The target is a nucleotidyltransferase from Cyanobacteriota.

Target sequence: MLRDIESLIDIERASARILRFSRDIEQTELVTNDEKLAAILYQITIIGEATKRLSMEFRQQHPEIPWRSLAGMRDIIVHEYDQVDLDIVWDVIKYEIPQLLRQIEPLLMDSNPNESH

Starting minibinder sequence: QKERVKRIIKKTDELIKRKGVSEEDSEDVYIFVKKKEAFENGDEEAGYEMDWIALRLQVLLNSQ

Computed backbone of the complex, before any changes:
């Protein structure tokens, strides 16, 4: 339970960093700014690592979150940036990261191990 | 937007076909096909998950 909360905090922090890094850019800057792209992709791998640390029980309780796909993001660095479709990365930044935050923030506020009874 | 999700679906379908992987052989392809069907049947929520699913498939299939 505490380990799951710590992993959720890491996901929340990485998600917030992605939004901060991308706050003032357009999609074309993602393609042309290698430093910003690298920083964003690194935070996505942190989400993947933190997702892998979540317990199976916790993930099963929240099937609306695409845990399998999130966990797979750990490997995104291995494939170099030019093998990743940046239009999809942009959609992740613009739509998926805010949705993920909306999904996990209540879990951090409501994490009470005894509340299930 | 729906137009972006349709484009992602098309790109991902083309990748799967190019790599020759079927939903019977890959749980990730199976998940993609089911989310694609839900989106095409009007489930707008399936569209947001599609970006994560498509990105995972690119990572997995391009590593082969």
């Amino acid at each position: 339970m505490l380990r799951d909360i710590e992993s959720l905090i890491d996901i929340e922090r990485a998600s917030a960093r992605i939004l901060r890094f991308s706050r003032d850019i357009e999609q074309t800057e993602l393609v042309t700014n290698d430093e910003k792209l690298a920083a964003i992709l690194y935070q996505i791998t942190i989400i993947g690592e933190a997702t892998k640390r979540l317990s199976m029980e916790f993930r099963q309780q929240h099937p609306e979150i695409p845990w399998r796909s999130l966990a797979g993001m750990r490997d995104i660095i291995v494939h170099e940036y030019d093998q990743v479709d940046l239009d999809i990365v942009w959609d992740v930044i613009k739509y998926e990261i805010p949705q993920l935050l909306r999904q996990i923030e209540p879990l951090l506020m409501d994490s009470n191990p005894n509340e299930s009874h | 937007q729906k137009e972006r999700v349709k484009r992602i679906i098309k790109k991902t379908d083309e990748l799967i076909k190019r790599k020759g992987v079927s939903e019977e052989d890959s749980e990730d392809v199976y998940i993609f096909v089911k989310k694609k069907e839900a989106f095409e049947n009007g489930d707008e929520e399936a569209g947001y998950e599609m970006d994560w699913i498509a990105l995972r498939l690119q990572v997995l299939l391009n590593s082969q």

Every structure here was predicted, and every effect on binding comes from a computed interface score rather than a measurement.

## Variant 1

In the binder, arginine 4 was changed to asparagine, isoleucine 8 to glutamate, glutamate 27 to aspartate and arginine 56 to lysine. The modelled interaction got weaker, so the starting design remained the parent sequence. Arg4 and Glu27 had formed salt bridges with target Asp91 and Arg68, respectively, and Ile8 had rested against Asp91. The variant could not be placed reliably, but losing a positive charge and adding a negative one near Asp91 may have hurt.

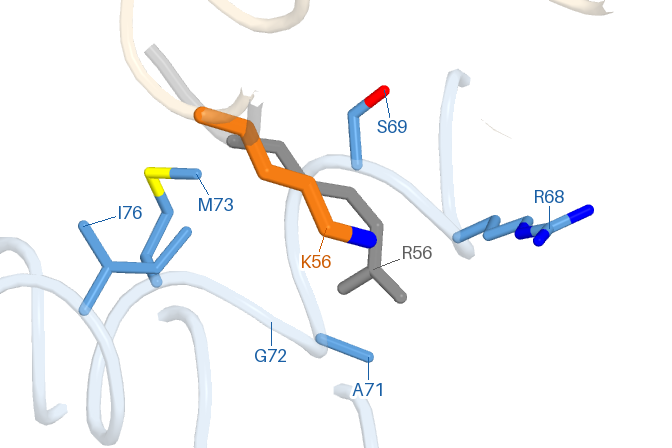
Arginine 56 to lysine near target Arg68, Ser69 and Gly72, with the old side chain gray, the new one orange and target residues blue. In every panel, a dashed line is a polar contact in that particular model; the description keeps to bonds found in a majority of the models.

## Variant 2

Changing tyrosine 48 to threonine and methionine 50 to arginine made the design less likely to bind, by the model, and neither edit was kept. Tyr48 had touched target Gln99 and hydrogen-bonded to the backbone of Glu64, while Met50 only grazed target Glu96. The new binding geometry was too uncertain to reveal a cause.

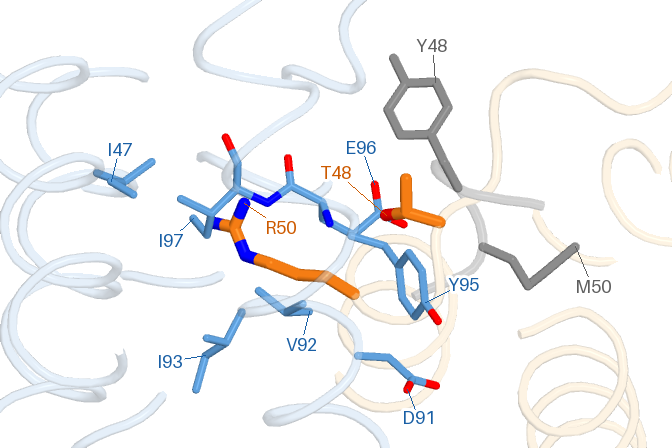
Tyrosine 48 to threonine and methionine 50 to arginine, overlaid on the parent's pose near target Tyr95 and Glu96.

## Variant 3

The single edit of tyrosine 48 to lysine left the modelled interaction about as strong as before, and the parent sequence stood. Lys48 still lay against target Gln99 but lost the hydrogen bond to Glu64, while binder Arg7 gained a salt bridge with target Asp91. The aromatic ring appeared dispensable.

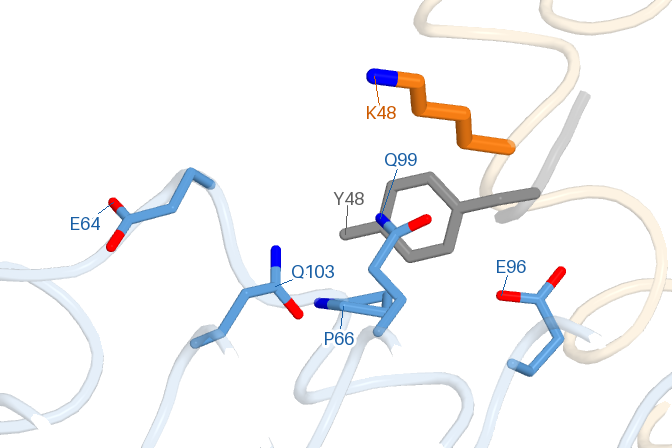
Tyrosine 48 to lysine beside target Glu64, Pro66 and Gln99.

## Variant 4

Glutamate 49, in the loop before the binder's third helix, was changed to asparagine. The variant was superior by the score and became the parent sequence. Asn49 kept the contact with target Pro66 and the hydrogen bond from its own backbone to Glu96, and added hydrogen bonds to target Gln99 and the Glu64 backbone. Binder Met50 also gained a backbone hydrogen bond to Glu96, and Arg56 a salt bridge with target Asp75. A neutral amide probably suited these acidic surroundings better than a carboxylate.

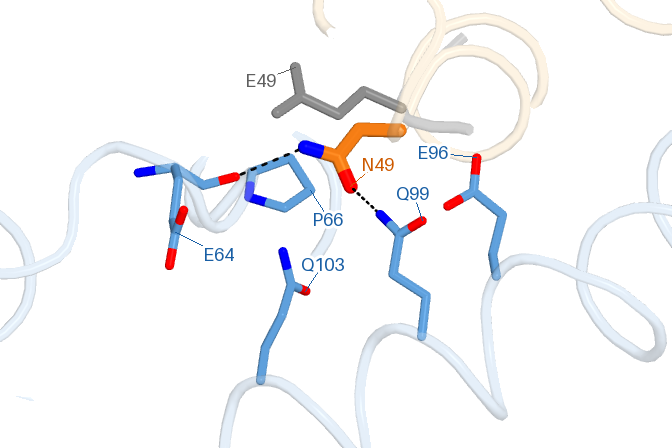
Glutamate 49 to asparagine among target Glu64, Pro66, Glu96 and Gln99.

## Variant 5

The third helix received the edits leucine 55 to lysine, arginine 56 to tyrosine, valine 59 to leucine and asparagine 62 to aspartate. The modelled interaction became far weaker, and the set was dropped. Leu55 had nestled against target Met73, Ile88 and Val92. Burying a charge in that nonpolar patch would be costly, although no dependable structure emerged and the other edits may have contributed.

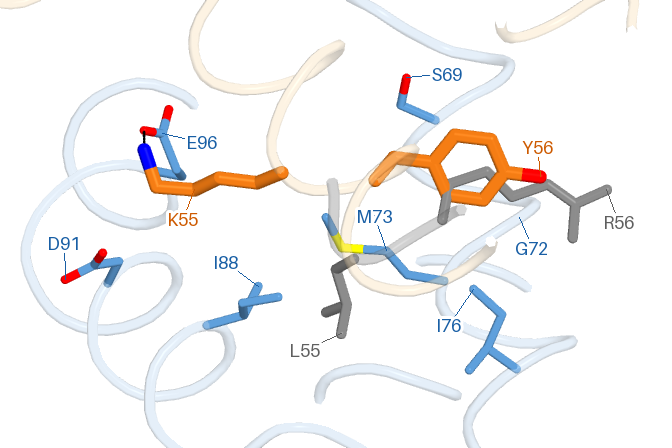
Leucine 55 to lysine and arginine 56 to tyrosine near target Ser69, Met73 and Ile88.

## Variant 6

This variant combined glutamate 27 to lysine, aspartate 51 to histidine, tryptophan 52 to methionine and isoleucine 53 to leucine. It was inferior by the score and was set aside. Lys27 put a like charge beside target Arg68 where there had been a salt bridge, and Met52 lacked the tryptophan's contacts with target Pro66, Met73 and Ile97. These losses plausibly outweighed a new hydrogen bond from His51 to target Glu96. Position 53 stayed peripheral.

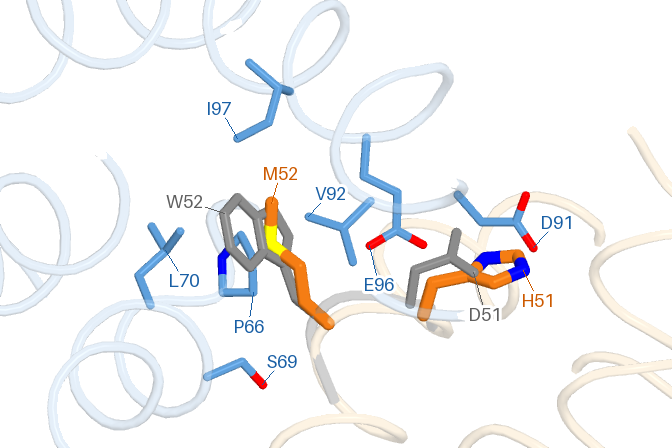
Tryptophan 52 to methionine and aspartate 51 to histidine near target Pro66, Leu70, Asp91 and Glu96.

## Variant 7

With lysine 11 changed to arginine, methionine 50 to histidine, glutamine 58 to leucine and valine 59 to asparagine, the design was much less likely to bind, by the model. In the parent sequence, which was retained, Lys11 paired with target Asp85 and Asp87, and Val59 lay against target Asp75 and Ile76. A polar Asn59 may have suited Ile76 poorly, but the variant's uncertain placement left the cause open.

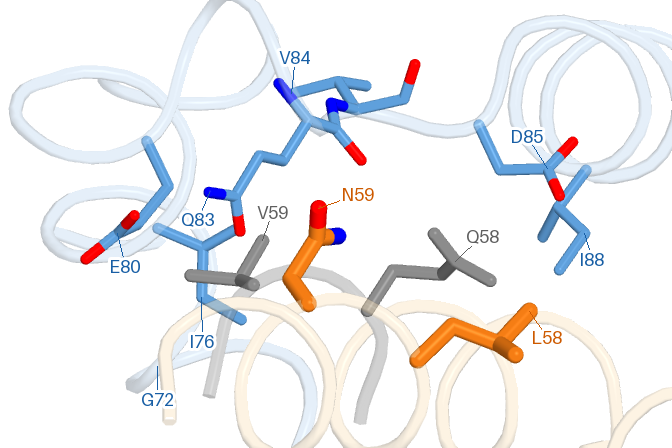
Glutamine 58 to leucine and valine 59 to asparagine near target Ile76, Asp85 and Ile88.

## Variant 8

Editing alanine 54 to methionine weakened the modelled interaction, so alanine stayed. Ala54, on the third helix, had fitted against target Ile88, which the longer methionine hardly touched. Binder Asn49 also lost its hydrogen bond to target Gln99, and Arg56 its contacts with target Gly72 and Met73. The extra bulk may have shifted how the helix sat.

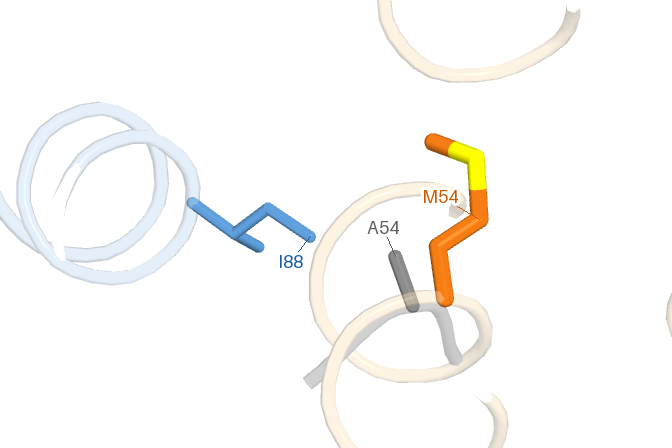
Alanine 54 to methionine beside target Ile88.

## Variant 9

Tyrosine 48 to lysine was paired with aspartate 51 to alanine. The modelled interaction grew much stronger, and both edits entered the parent sequence. Asp51 had held its negative charge close to target Asp91 and Glu96. Ala51 removed that charge while preserving the packing and the backbone hydrogen bond to Glu96, and binder Arg4 regained a salt bridge with Asp91. Lys48 made only marginal contact and had changed little in variant 3, so relief of repulsion at position 51 was the likelier explanation.

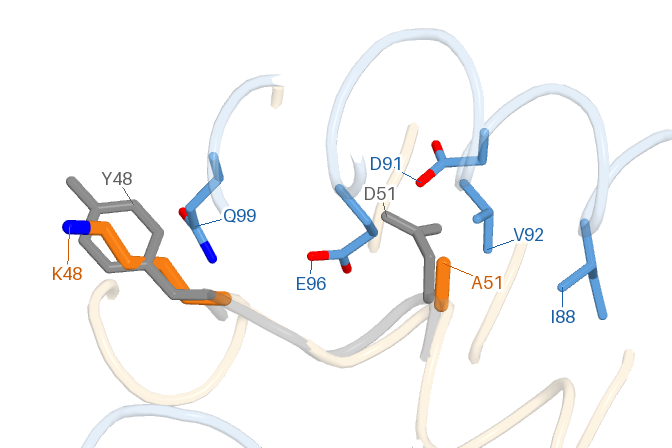
Aspartate 51 to alanine and tyrosine 48 to lysine near target Asp91, Glu96 and Gln99.

## Variant 10

Changing glutamine 1 to arginine and aspartate 28 to proline gave a design that was inferior by the score and went no further. Either residue at position 1 merely brushed target Tyr95. Pro28, however, gave up the salt bridge with target Arg68. Lacking a backbone amide hydrogen, proline may also have disturbed the binder's second helix.

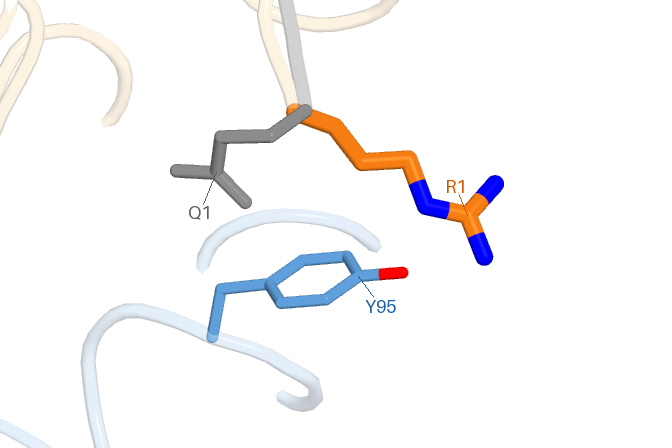
Glutamine 1 to arginine beside target Tyr95.

## Variant 11

Aspartate 28 to leucine came together with lysine 48 to glutamate. By the model, binding became less likely, and both edits were discarded. Neither new residue held a steady contact with the target, and the salt bridge from position 28 to target Arg68 was again missing. Glu48 may also have been repelled by target Glu96, which Lys48 had skimmed.

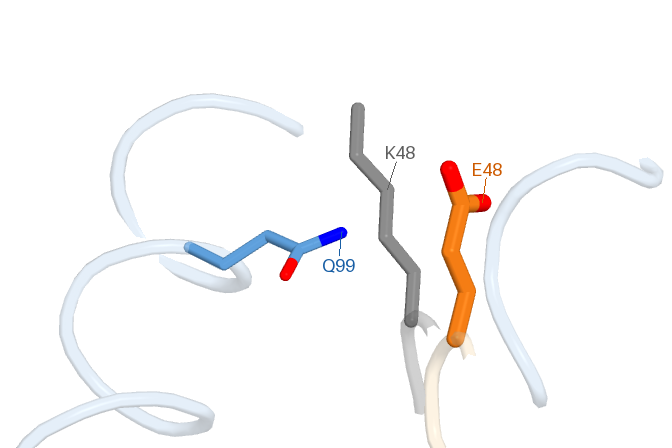
Lysine 48 to glutamate near target Gln99.

## Variant 12

The edits were leucine 15 to phenylalanine, lysine 35 to arginine, asparagine 49 to serine and arginine 56 to histidine. The design was more likely to bind, by the model, and became the parent sequence. His56 kept contact with target Arg68 and Ser69 and also reached Gly72 and Met73. Being mostly neutral, it probably eased repulsion from Arg68, which binder Ile31 now touched too. Ser49 lost the hydrogen bonds to target Glu64 and Gln99 but kept its backbone bond to Glu96, and positions 15 and 35 made no lasting target contact. The contacts pointed toward His56, though its effect was not isolated.

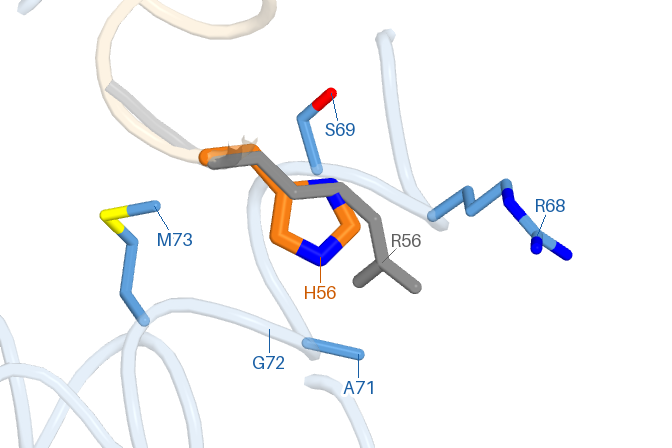
Arginine 56 to histidine beside target Arg68, Ser69, Gly72 and Met73.

## Variant 13

Arginine 4 was changed to tyrosine, alanine 51 to valine, tryptophan 52 to leucine and histidine 56 to tryptophan. The result was far inferior by the score and was not adopted. Tyr4 still touched target Tyr95 but could not replace the arginine's salt bridges with Asp91 and Glu96. The smaller Leu52 lost target Pro66, Met73 and Ile97. New contacts from Val51 to target Ile88 and Val92 apparently did not compensate.

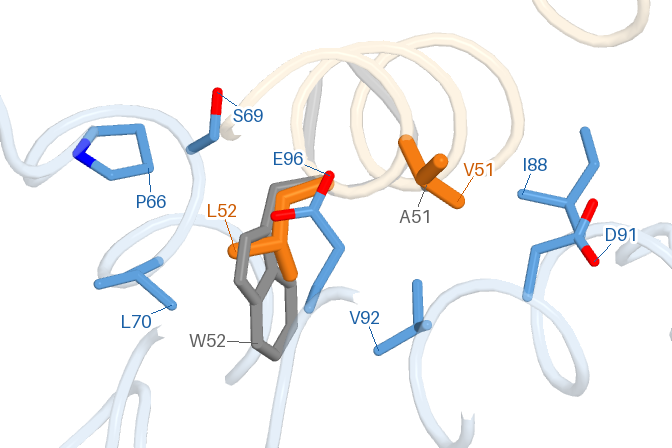
Tryptophan 52 to leucine and alanine 51 to valine near target Pro66, Leu70, Ile88 and Val92.

## Variant 14

After the edit of glutamate 45 to lysine, the design was about equally likely to bind, by the model, and the parent sequence was kept. Neither side chain at this loop position engaged the target steadily, which probably explains why even a charge reversal mattered so little.

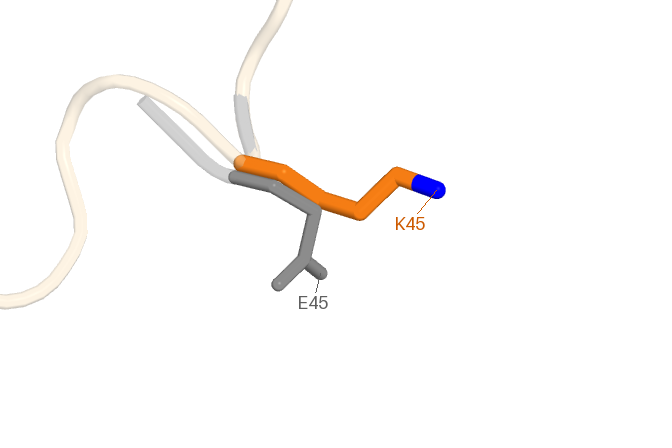
Glutamate 45 to lysine, with no target residue close enough to be drawn.

## Variant 15

Combining glutamate 27 to asparagine with alanine 51 to tyrosine greatly weakened the modelled interaction, and neither edit was carried forward. Asn27 lost the salt bridge with target Arg68, and binder Ile31 lost contact with that arginine too. Tyr51 added contacts with target Val92 and Tyr95, but its ring may have crowded the interface, since binder Ile8 shifted from target Asp91 to Ile88.

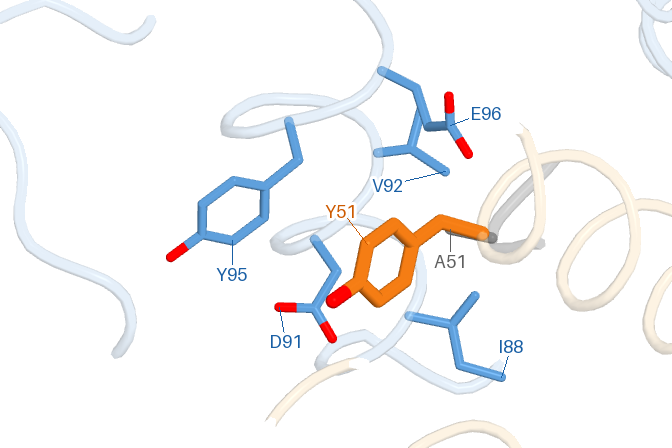
Alanine 51 to tyrosine among target Asp91, Val92, Tyr95 and Glu96.

## Variant 16

Alanine 51 to leucine, made alone, proved inferior by the score, and alanine was retained. Leu51 still lay against target Asp91 and Glu96, but the backbones of binder residues 50 and 51 no longer hydrogen-bonded to Glu96. The larger side chain seemed to prevent the close fit that alanine allowed at the start of the helix.

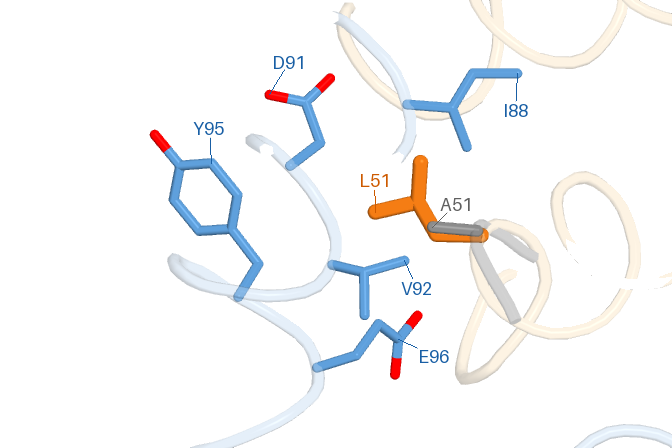
Alanine 51 to leucine beside target Asp91, Val92 and Glu96.

## Variant 17

Lysine 11 was changed to tyrosine, serine 49 to leucine, methionine 50 to histidine and tryptophan 52 to lysine. Binding became far less likely, by the model, and the edits were rejected. No trustworthy arrangement of the complex was found. Tyr11 could not have kept the salt bridges with target Asp85 and Asp87, and Lys52 would have brought a charge into the tryptophan's largely nonpolar site, so either could have contributed.

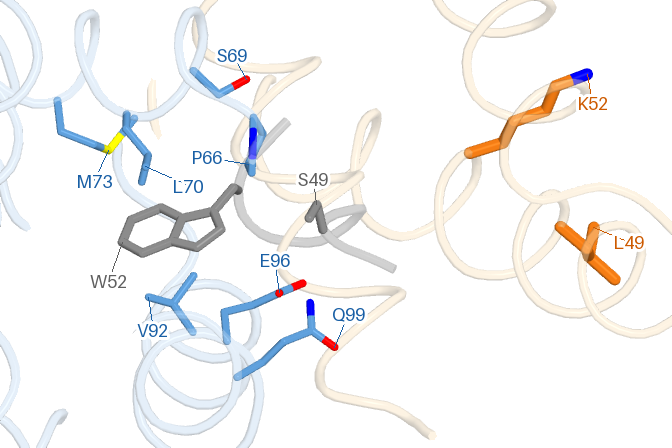
Tryptophan 52 to lysine and serine 49 to leucine, overlaid on the parent's pose near target Pro66, Leu70, Met73 and Glu96.

## What the predictions favor

The best design was variant 12, far superior to the start by the score. It differed from the starting binder in carrying Phe15, Arg35, Lys48, Ser49, Ala51 and His56.

Final sequence: QKERVKRIIKKTDEFIKRKGVSEEDSEDVYIFVKRKEAFENGDEEAGKSMAWIALHLQVLLNSQ

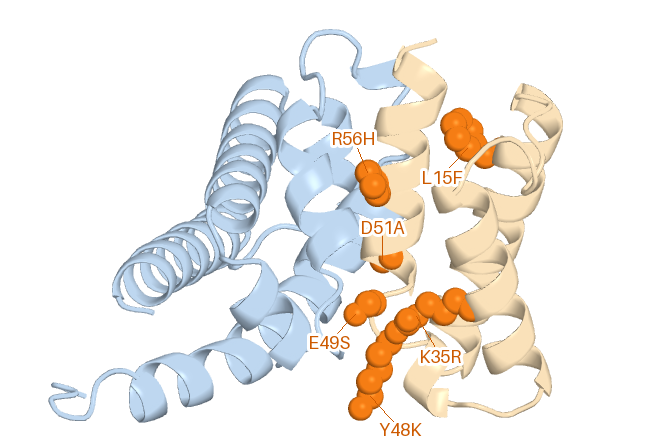
The whole final complex, with the target pale blue, the binder pale orange and side chains that differ from the start as orange spheres.

The predictions favor a binder whose third helix presents a nonpolar face. Its large aromatic Trp52 spans target Pro66, Leu70, Met73, Val92 and Ile97, while Leu55 and Val59 continue the packing toward target Ile88 and Ile76. Every variant that replaced one of these three fared worse, though always with other edits present. Beside them, positions 51 and 54 did best as alanine, and both leucine at 51 and methionine at 54 weakened predicted binding on their own.

Around this core, the predictions favor complementary charges. Binder Arg4 pairs with target Asp91 and Glu96, binder Lys11 with target Asp85 and Asp87, and binder Glu27 and Asp28 with target Arg68. Neutral residues appear preferable at 49 and 51, where the binder's backbone hydrogen-bonds to target Glu96, and histidine appears to suit position 56 near target Arg68. The model thus argues against acids facing the target's acidic patch, charges in the nonpolar core, bulk at the two alanines and loss of the flanking salt bridges.